Client: The target is a PqqD family protein from Streptomyces. Where does my 71-residue minibinder sit on it?

Target sequence: MLTIPAHVHWGRCSGSVAVLNLRTGQWQMFSGVGAHIWDVIALRGSTAGLAEEIAAPADVPTTRASVGTYVTTLIELGLLTEAVGQPRKKRWWQR

Starting binder: SREIREFLSLIENAPSPEVARRAIEYLRREGVDPDVIRALERPLRQYENSGNMRILMPLLMLIFGELEKMQ

Predicted starting complex, target first:
Amino acid sequence: MLTIPAHVHWGRCSGSVAVLNLRTGQWQMFSGVGAHIWDVIALRGSTAGLAEEIAAPADVPTTRASVGTYVTTLIELGLLTEAVGQPRKKRWWQR
Amino acid sequence: SREIREFLSLIENAPSPEVARRAIEYLRREGVDPDVIRALERPLRQYENSGNMRILMPLLMLIFGELEKMQ
């Protein structure tokens, strides 16, 4: 589950999205597919199935990887967070 | 409101730093969170000092989003 933190604000005009992080004072602008990915996250909280919606069948694996990288980048920038930490296959939670 | 619709139209059709300044003042009068207002004013000042359109466009889009929330 992906969520937009409360301190992150955004606006959309035409085919672009501008995103402001109130904690850092920094903003970013996304266009094209990046803006669409943002909209899908804002509406659905997930990019599941998105590559299949926007890419031809032959391009789906590449598109899925690109969407995943973009989401990871948004998380690293502090513009998205995962609502629930996904358990990894690590023995530390079995201690 | 009619004022919100007018600002939204100006941002789409006749964007300018004056539209940004007027819209920020409107948001302030309507009680938008002061932290948001300060965060919008900062890039406006940066634009006024530099003329960099890469600053003005994101500012107007962020203002657009705040106005839409009020409808």

Consultant: It lies across the target's strands. From binder helix 3, V36 meets target H9 and P43 meets target W27. Binder helix 4 adds packing through P58, M61 and L62, while its E66 and K69 hydrogen-bond to target H9. Every structure and outcome here is computed, not measured.

Client: Take the best design so far as the parent each time. Could M61R give the binder a tighter hold?

Consultant: No, a looser hold is predicted. Binder M61 rests against target S16, V17, A18 and M29, and the mutant cannot be placed reliably. A charge probably suits this largely nonpolar patch poorly.

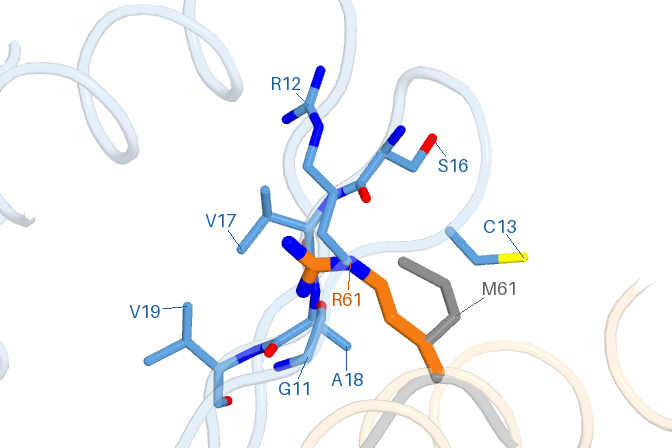
M61R laid onto the parent's pose near target S16, V17 and A18, with the old side chain gray, the new one orange and target residues blue. Here and below, any dashes link polar atoms that lie close in one sampled model; the description keeps to bonds found in a majority of the models.

Client: Is E66W a gain, a loss or neutral for binding?

Consultant: A predicted loss. Binder E66 hydrogen-bonds to target H9, and with tryptophan no dependable pose emerges. The bulky ring presumably cannot replace the carboxylate as the histidine's partner.

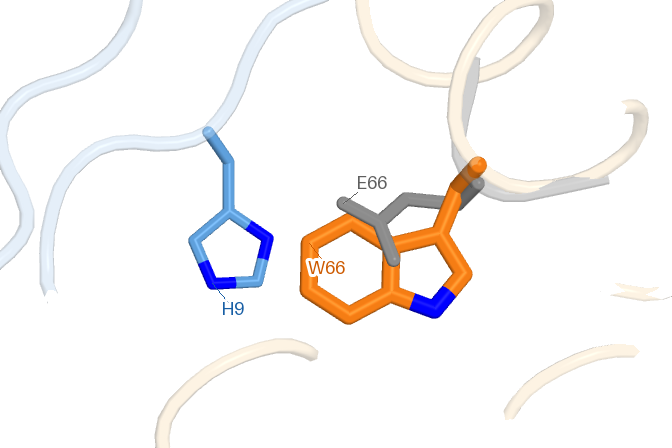
E66W laid onto the parent's pose beside target H9.

Client: Should R42N bind worse than the parent?

Consultant: No, it should bind about the same. Binder R42, on helix 3, only grazes target G25, and asparagine makes no lasting contact, so little seems to be at stake. The parent stays.

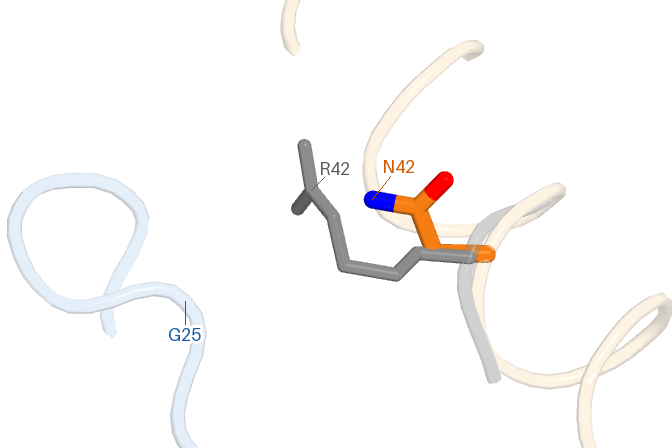
R42N beside target G25.

Client: How does binding shift, if at all, with E66K and E68G?

Consultant: It shifts downward in the prediction, leaving the pose uncertain. Binder E68 has no steady contact to lose, so removing the glutamate that bonds to target H9 is the likelier cause, although glycine could also weaken helix 4.

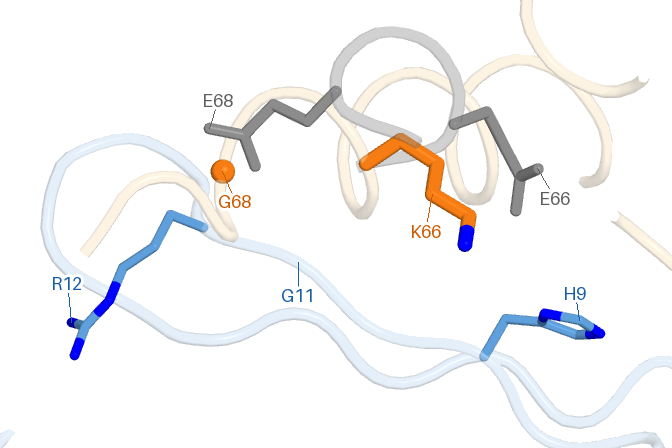
E66K and E68G near target H9, G11 and R12.

Client: Could L62I tighten the hold?

Consultant: No, the modelled hold is looser. Binder L62 nestles among target W10, A18, V19 and L20, whereas the mutant finds no convincing placement. Isoleucine is just as greasy but branches nearer the backbone, which suggests that shape matters here.

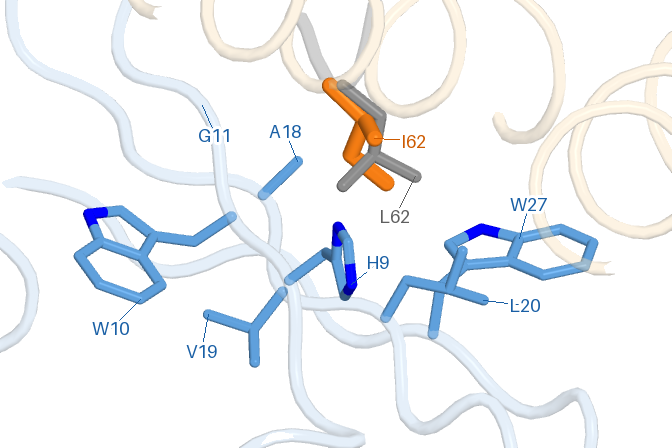
L62I laid onto the parent's pose among target W10, A18, V19 and L20.

Client: How would you label V36T with L62T: gain, loss or neutral?

Consultant: A computed loss, with no trustworthy pose. Threonine brings a hydroxyl to two packing positions, one facing target H9 and the other the patch around target V19. Losing the leucine may matter more, but the effects are not separated.

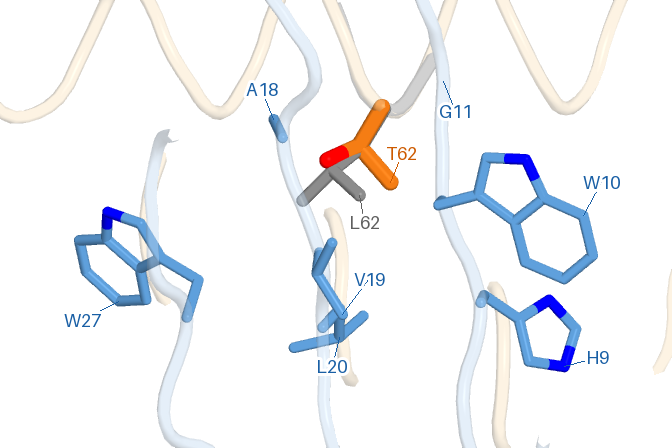
L62T laid onto the parent's pose among target W10, A18, V19 and L20.

Client: Would V36Y with Q46E bind worse than the parent?

Consultant: Yes, it is expected to. In the parent, binder V36 leans on target H9 and binder Q46 brushes target W27; the mutant's placement is unclear. Either the added bulk or the new charge on helix 3 could be responsible.

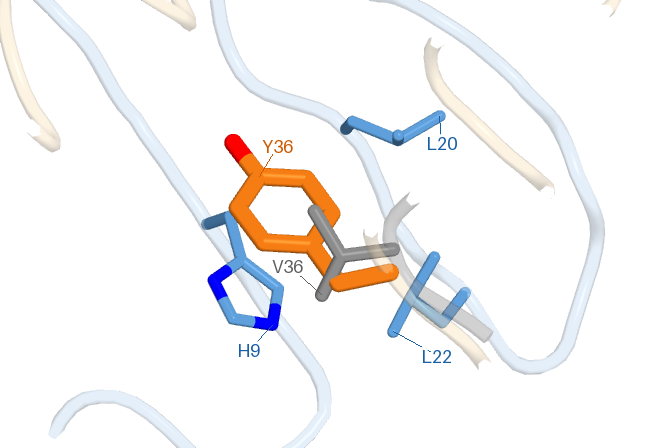
V36Y near target H9, L20 and L22.

Client: Which way, if any, does P43I move binding?

Consultant: Sharply upward, by prediction. Binder position 43 still packs against target W27, and binder R42 now rests on target G25 and hydrogen-bonds to its backbone. Isoleucine may fit the ring better, and removing proline may relax helix 3. This mutant becomes the parent.

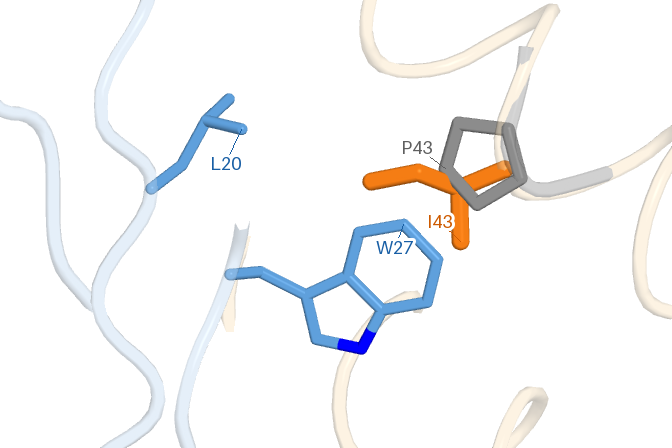
P43I beside target L20 and W27.

Client: Could I43L give a tighter hold?

Consultant: No, a far looser one is predicted. Leucine still touches target W27, but binder R42 stops packing against target G25. Since leucine suits helices well, isoleucine's advantage probably involves its particular shape, beyond simply replacing proline.

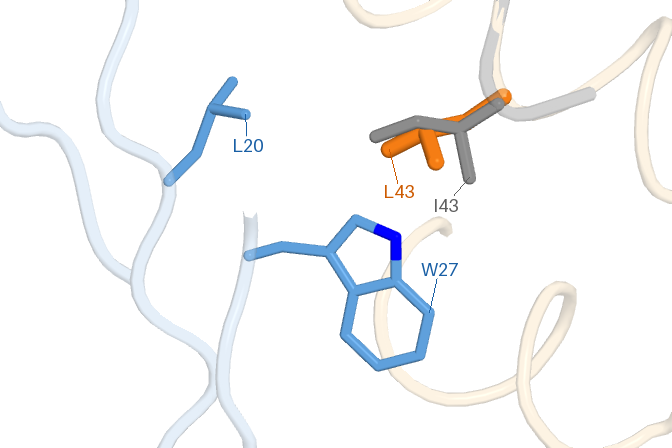
I43L beside target L20 and W27.

Client: Gain, loss or neutral for P58A with F64Q?

Consultant: A predicted gain. Binder A58 keeps proline's contact with target W27, though not with M29. Binder Q64 hydrogen-bonds to the backbone of target R12, which phenylalanine hardly reaches. Binder Q46 also bonds to target W27, and binder M61 extends to target R12 and C13. Helix 4 may settle better without proline, but neither substitution can take sole credit. Both carry forward.

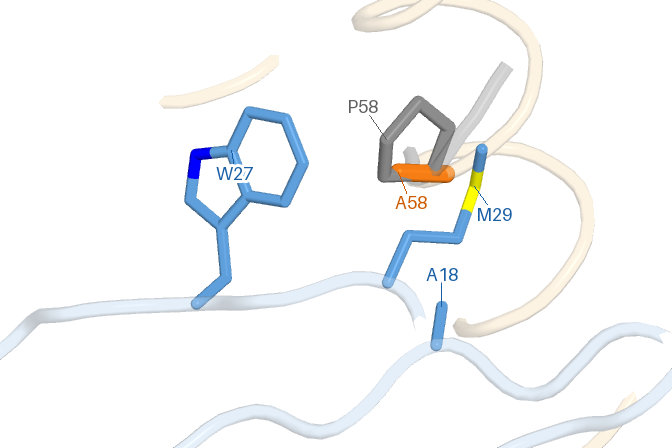
P58A near target A18, W27 and M29.

Client: Should we expect V36Y with K69Q to bind worse than this parent?

Consultant: Yes, it is modelled as worse. Binder Y36 adds target L20 to its contacts with H9 and L22, but binder positions 66 and 69 both lose their hydrogen bonds to target H9. Binder A39 leaves target L20, and binder Q64 loses its bond to target R12. The extra packing apparently cannot compensate.

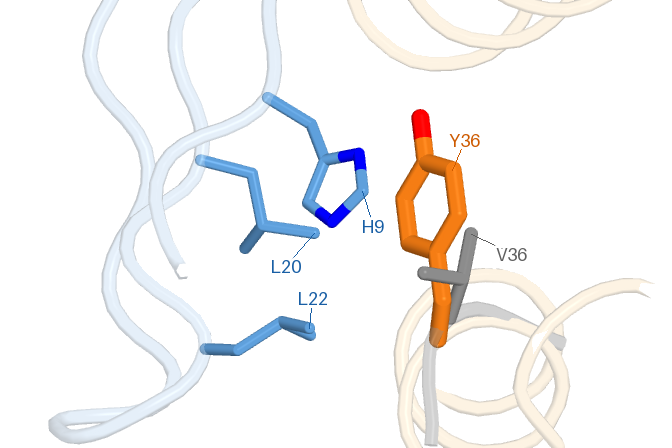
V36Y beside target H9, L20 and L22.

Client: Does binding shift with D35I, M61T and Q64A together?

Consultant: It shifts upward in the prediction. Binder T61 keeps target R12, C13, V17 and A18, giving up S16 and M29 and adding G11. Binder A64 loses the backbone bond, while position 35 still only skims target L22. Elsewhere, binder E12 bonds to target S14, binder R54 and M57 engage target M29, and binder V36 and A39 lose some packing. The smaller threonine may let helix 4 sit closer, though its effect is not isolated. All three enter the parent.

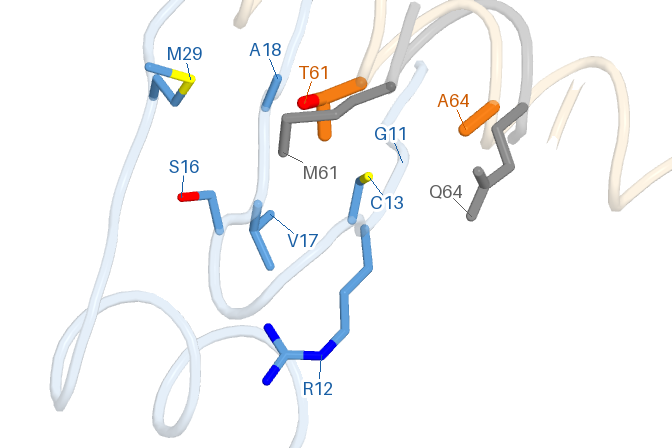
M61T and Q64A near target G11, R12, C13 and A18.

Client: Might I43N with R54F strengthen the hold?

Consultant: No, the computed hold is far looser, with no reliable pose. In the parent, binder I43 covers target L20 and W27, and binder R54, on helix 4, bonds to the backbone of target M29. Asparagine is polar and phenylalanine's side chain cannot make that bond, so either could hurt.

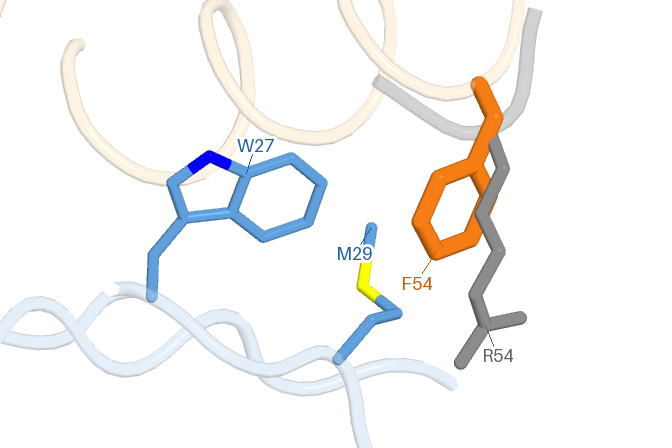
R54F near target W27 and M29.

Client: Which label fits E66V: gain, loss or neutral?

Consultant: Loss, as modelled. Valine touches target H9 without a hydrogen bond, and the bonds from binder K69 to target H9 and binder E12 to target S14 also go. Binder L62 gains packing and a backbone bond to target H9, and binder K69 meets target W93, but these seem poor replacements.

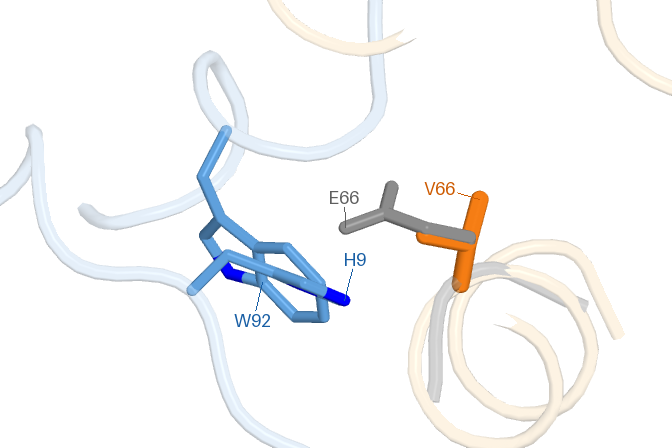
E66V near target H9 and W92, with the parent laid onto the mutant's pose.

Client: Should the mutant with R54E, T61R and E66I bind worse than the parent?

Consultant: Yes, far worse by prediction. Binder E54 loses the bond to target M29, and binder I66 swaps its bond to target H9 for packing on H9 and W93. Binder R61 bonds to the backbone of target C13 but leaves target G11, R12 and V17. Each change plausibly contributes.

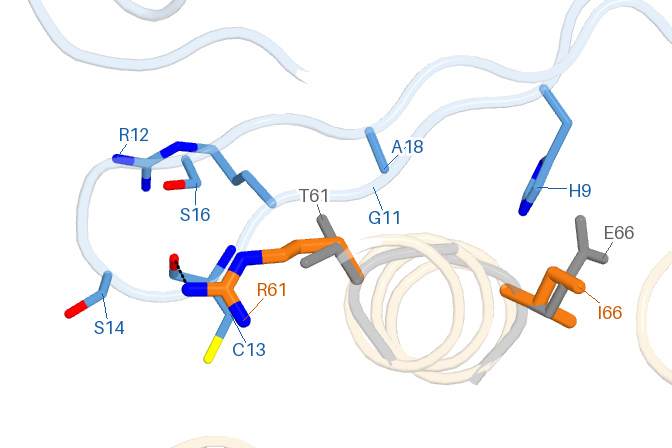
T61R and E66I near target H9, C13, S16 and A18, with the parent laid onto the mutant's pose.

Client: What shift, if any, comes with R54W, T61W and E68W?

Consultant: A large downward one is predicted. Binder W54 touches target M29 without the backbone bond, binder W61 loses target G11, R12 and V17 while picking up S16 and M29, and binder W68 finds no steady partner. The rings may be too bulky for a close fit, though no single one can be blamed.

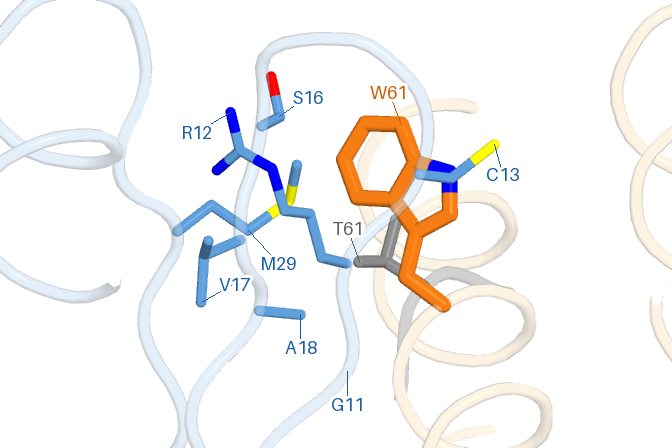
T61W near target C13, S16, A18 and M29.

Client: Could A58R make the hold tighter?

Consultant: No, it is expected to be far looser. Binder A58 tucks against target W27 and M29, and the mutant has no credible placement. There is probably too little room for a long, charged side chain.

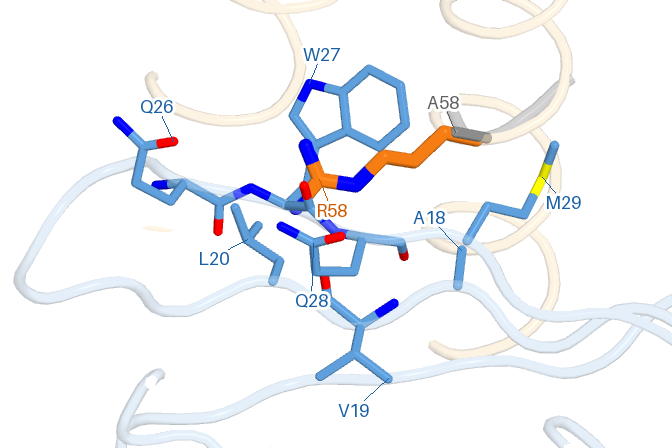
A58R laid onto the parent's pose near target A18, W27 and M29.

Client: Would you call A39P with A64L a gain, a loss or neutral?

Consultant: Neutral, as computed. Binder P39, on helix 3, presses on target L20 and L22, which alanine only brushes, and binder L64 meets target C13. Binder E12 loses its bond to target S14. The added packing brings no evident benefit, and the parent stays.

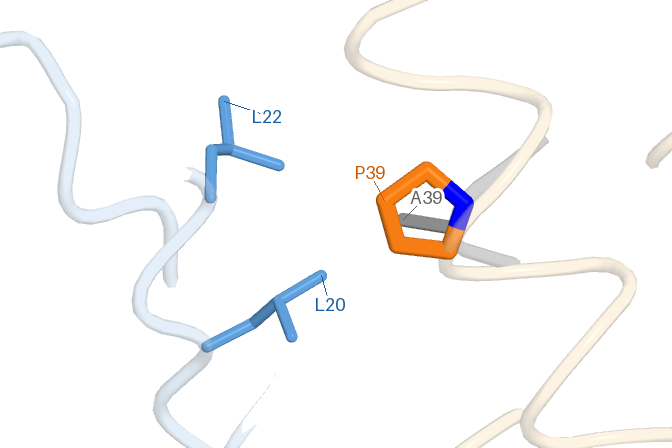
A39P beside target L20 and L22.

Client: Is E12K likely to bind worse than the parent?

Consultant: No, about the same is predicted. Binder E12, on helix 1, hydrogen-bonds to target S14, while lysine scarcely reaches target C13 and S14. That bond appears dispensable, and the parent is unchanged.

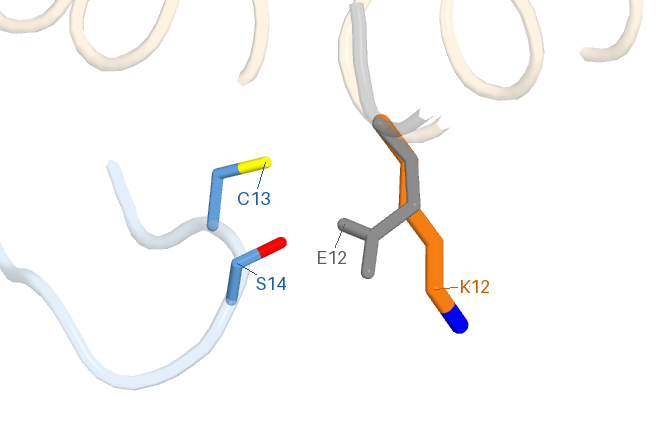
E12K near target C13 and S14.

Client: Which design comes out best overall?

Consultant: The one carrying D35I, P43I, P58A, M61T and F64A relative to the start. It is predicted to bind far better, with a confidently modelled interface.

Its sequence: SREIREFLSLIENAPSPEVARRAIEYLRREGVDPIVIRALERILRQYENSGNMRILMALLTLIAGELEKMQ

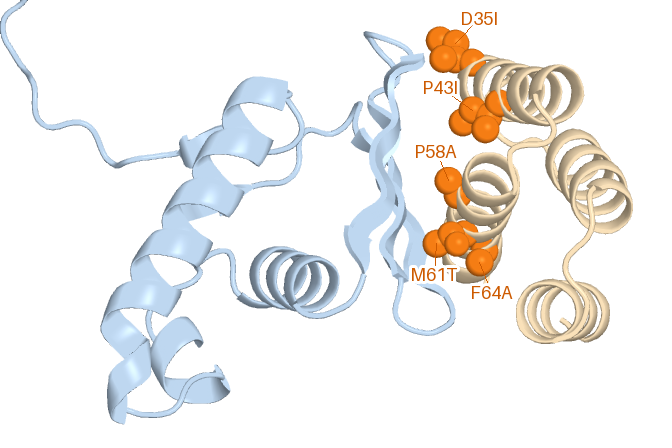
The whole final complex, with the target pale blue, the binder pale orange and side chains that differ from the start as orange spheres.

Client: So what does this target want from a binder?

Consultant: The predictions favor closely fitted side chains on helices 3 and 4. They prefer isoleucine at binder position 43, against target L20 and W27, and leucine at binder position 62, against target W10, A18, V19 and L20. Even exchanging either for its isomer lowers predicted binding. Small residues appear to suit binder positions 58 and 61, although alanine and threonine each arrive alongside other substitutions.

Around that core, the predictions favor hydrogen bonds from binder E66 and K69 to target H9, and from binder R54 to the backbone of target M29, with the clearest evidence for E66. They argue against arginine at binder positions 58 and 61, against replacing that glutamate and, less directly, against polar residues at 43 and 62 or tyrosine at 36.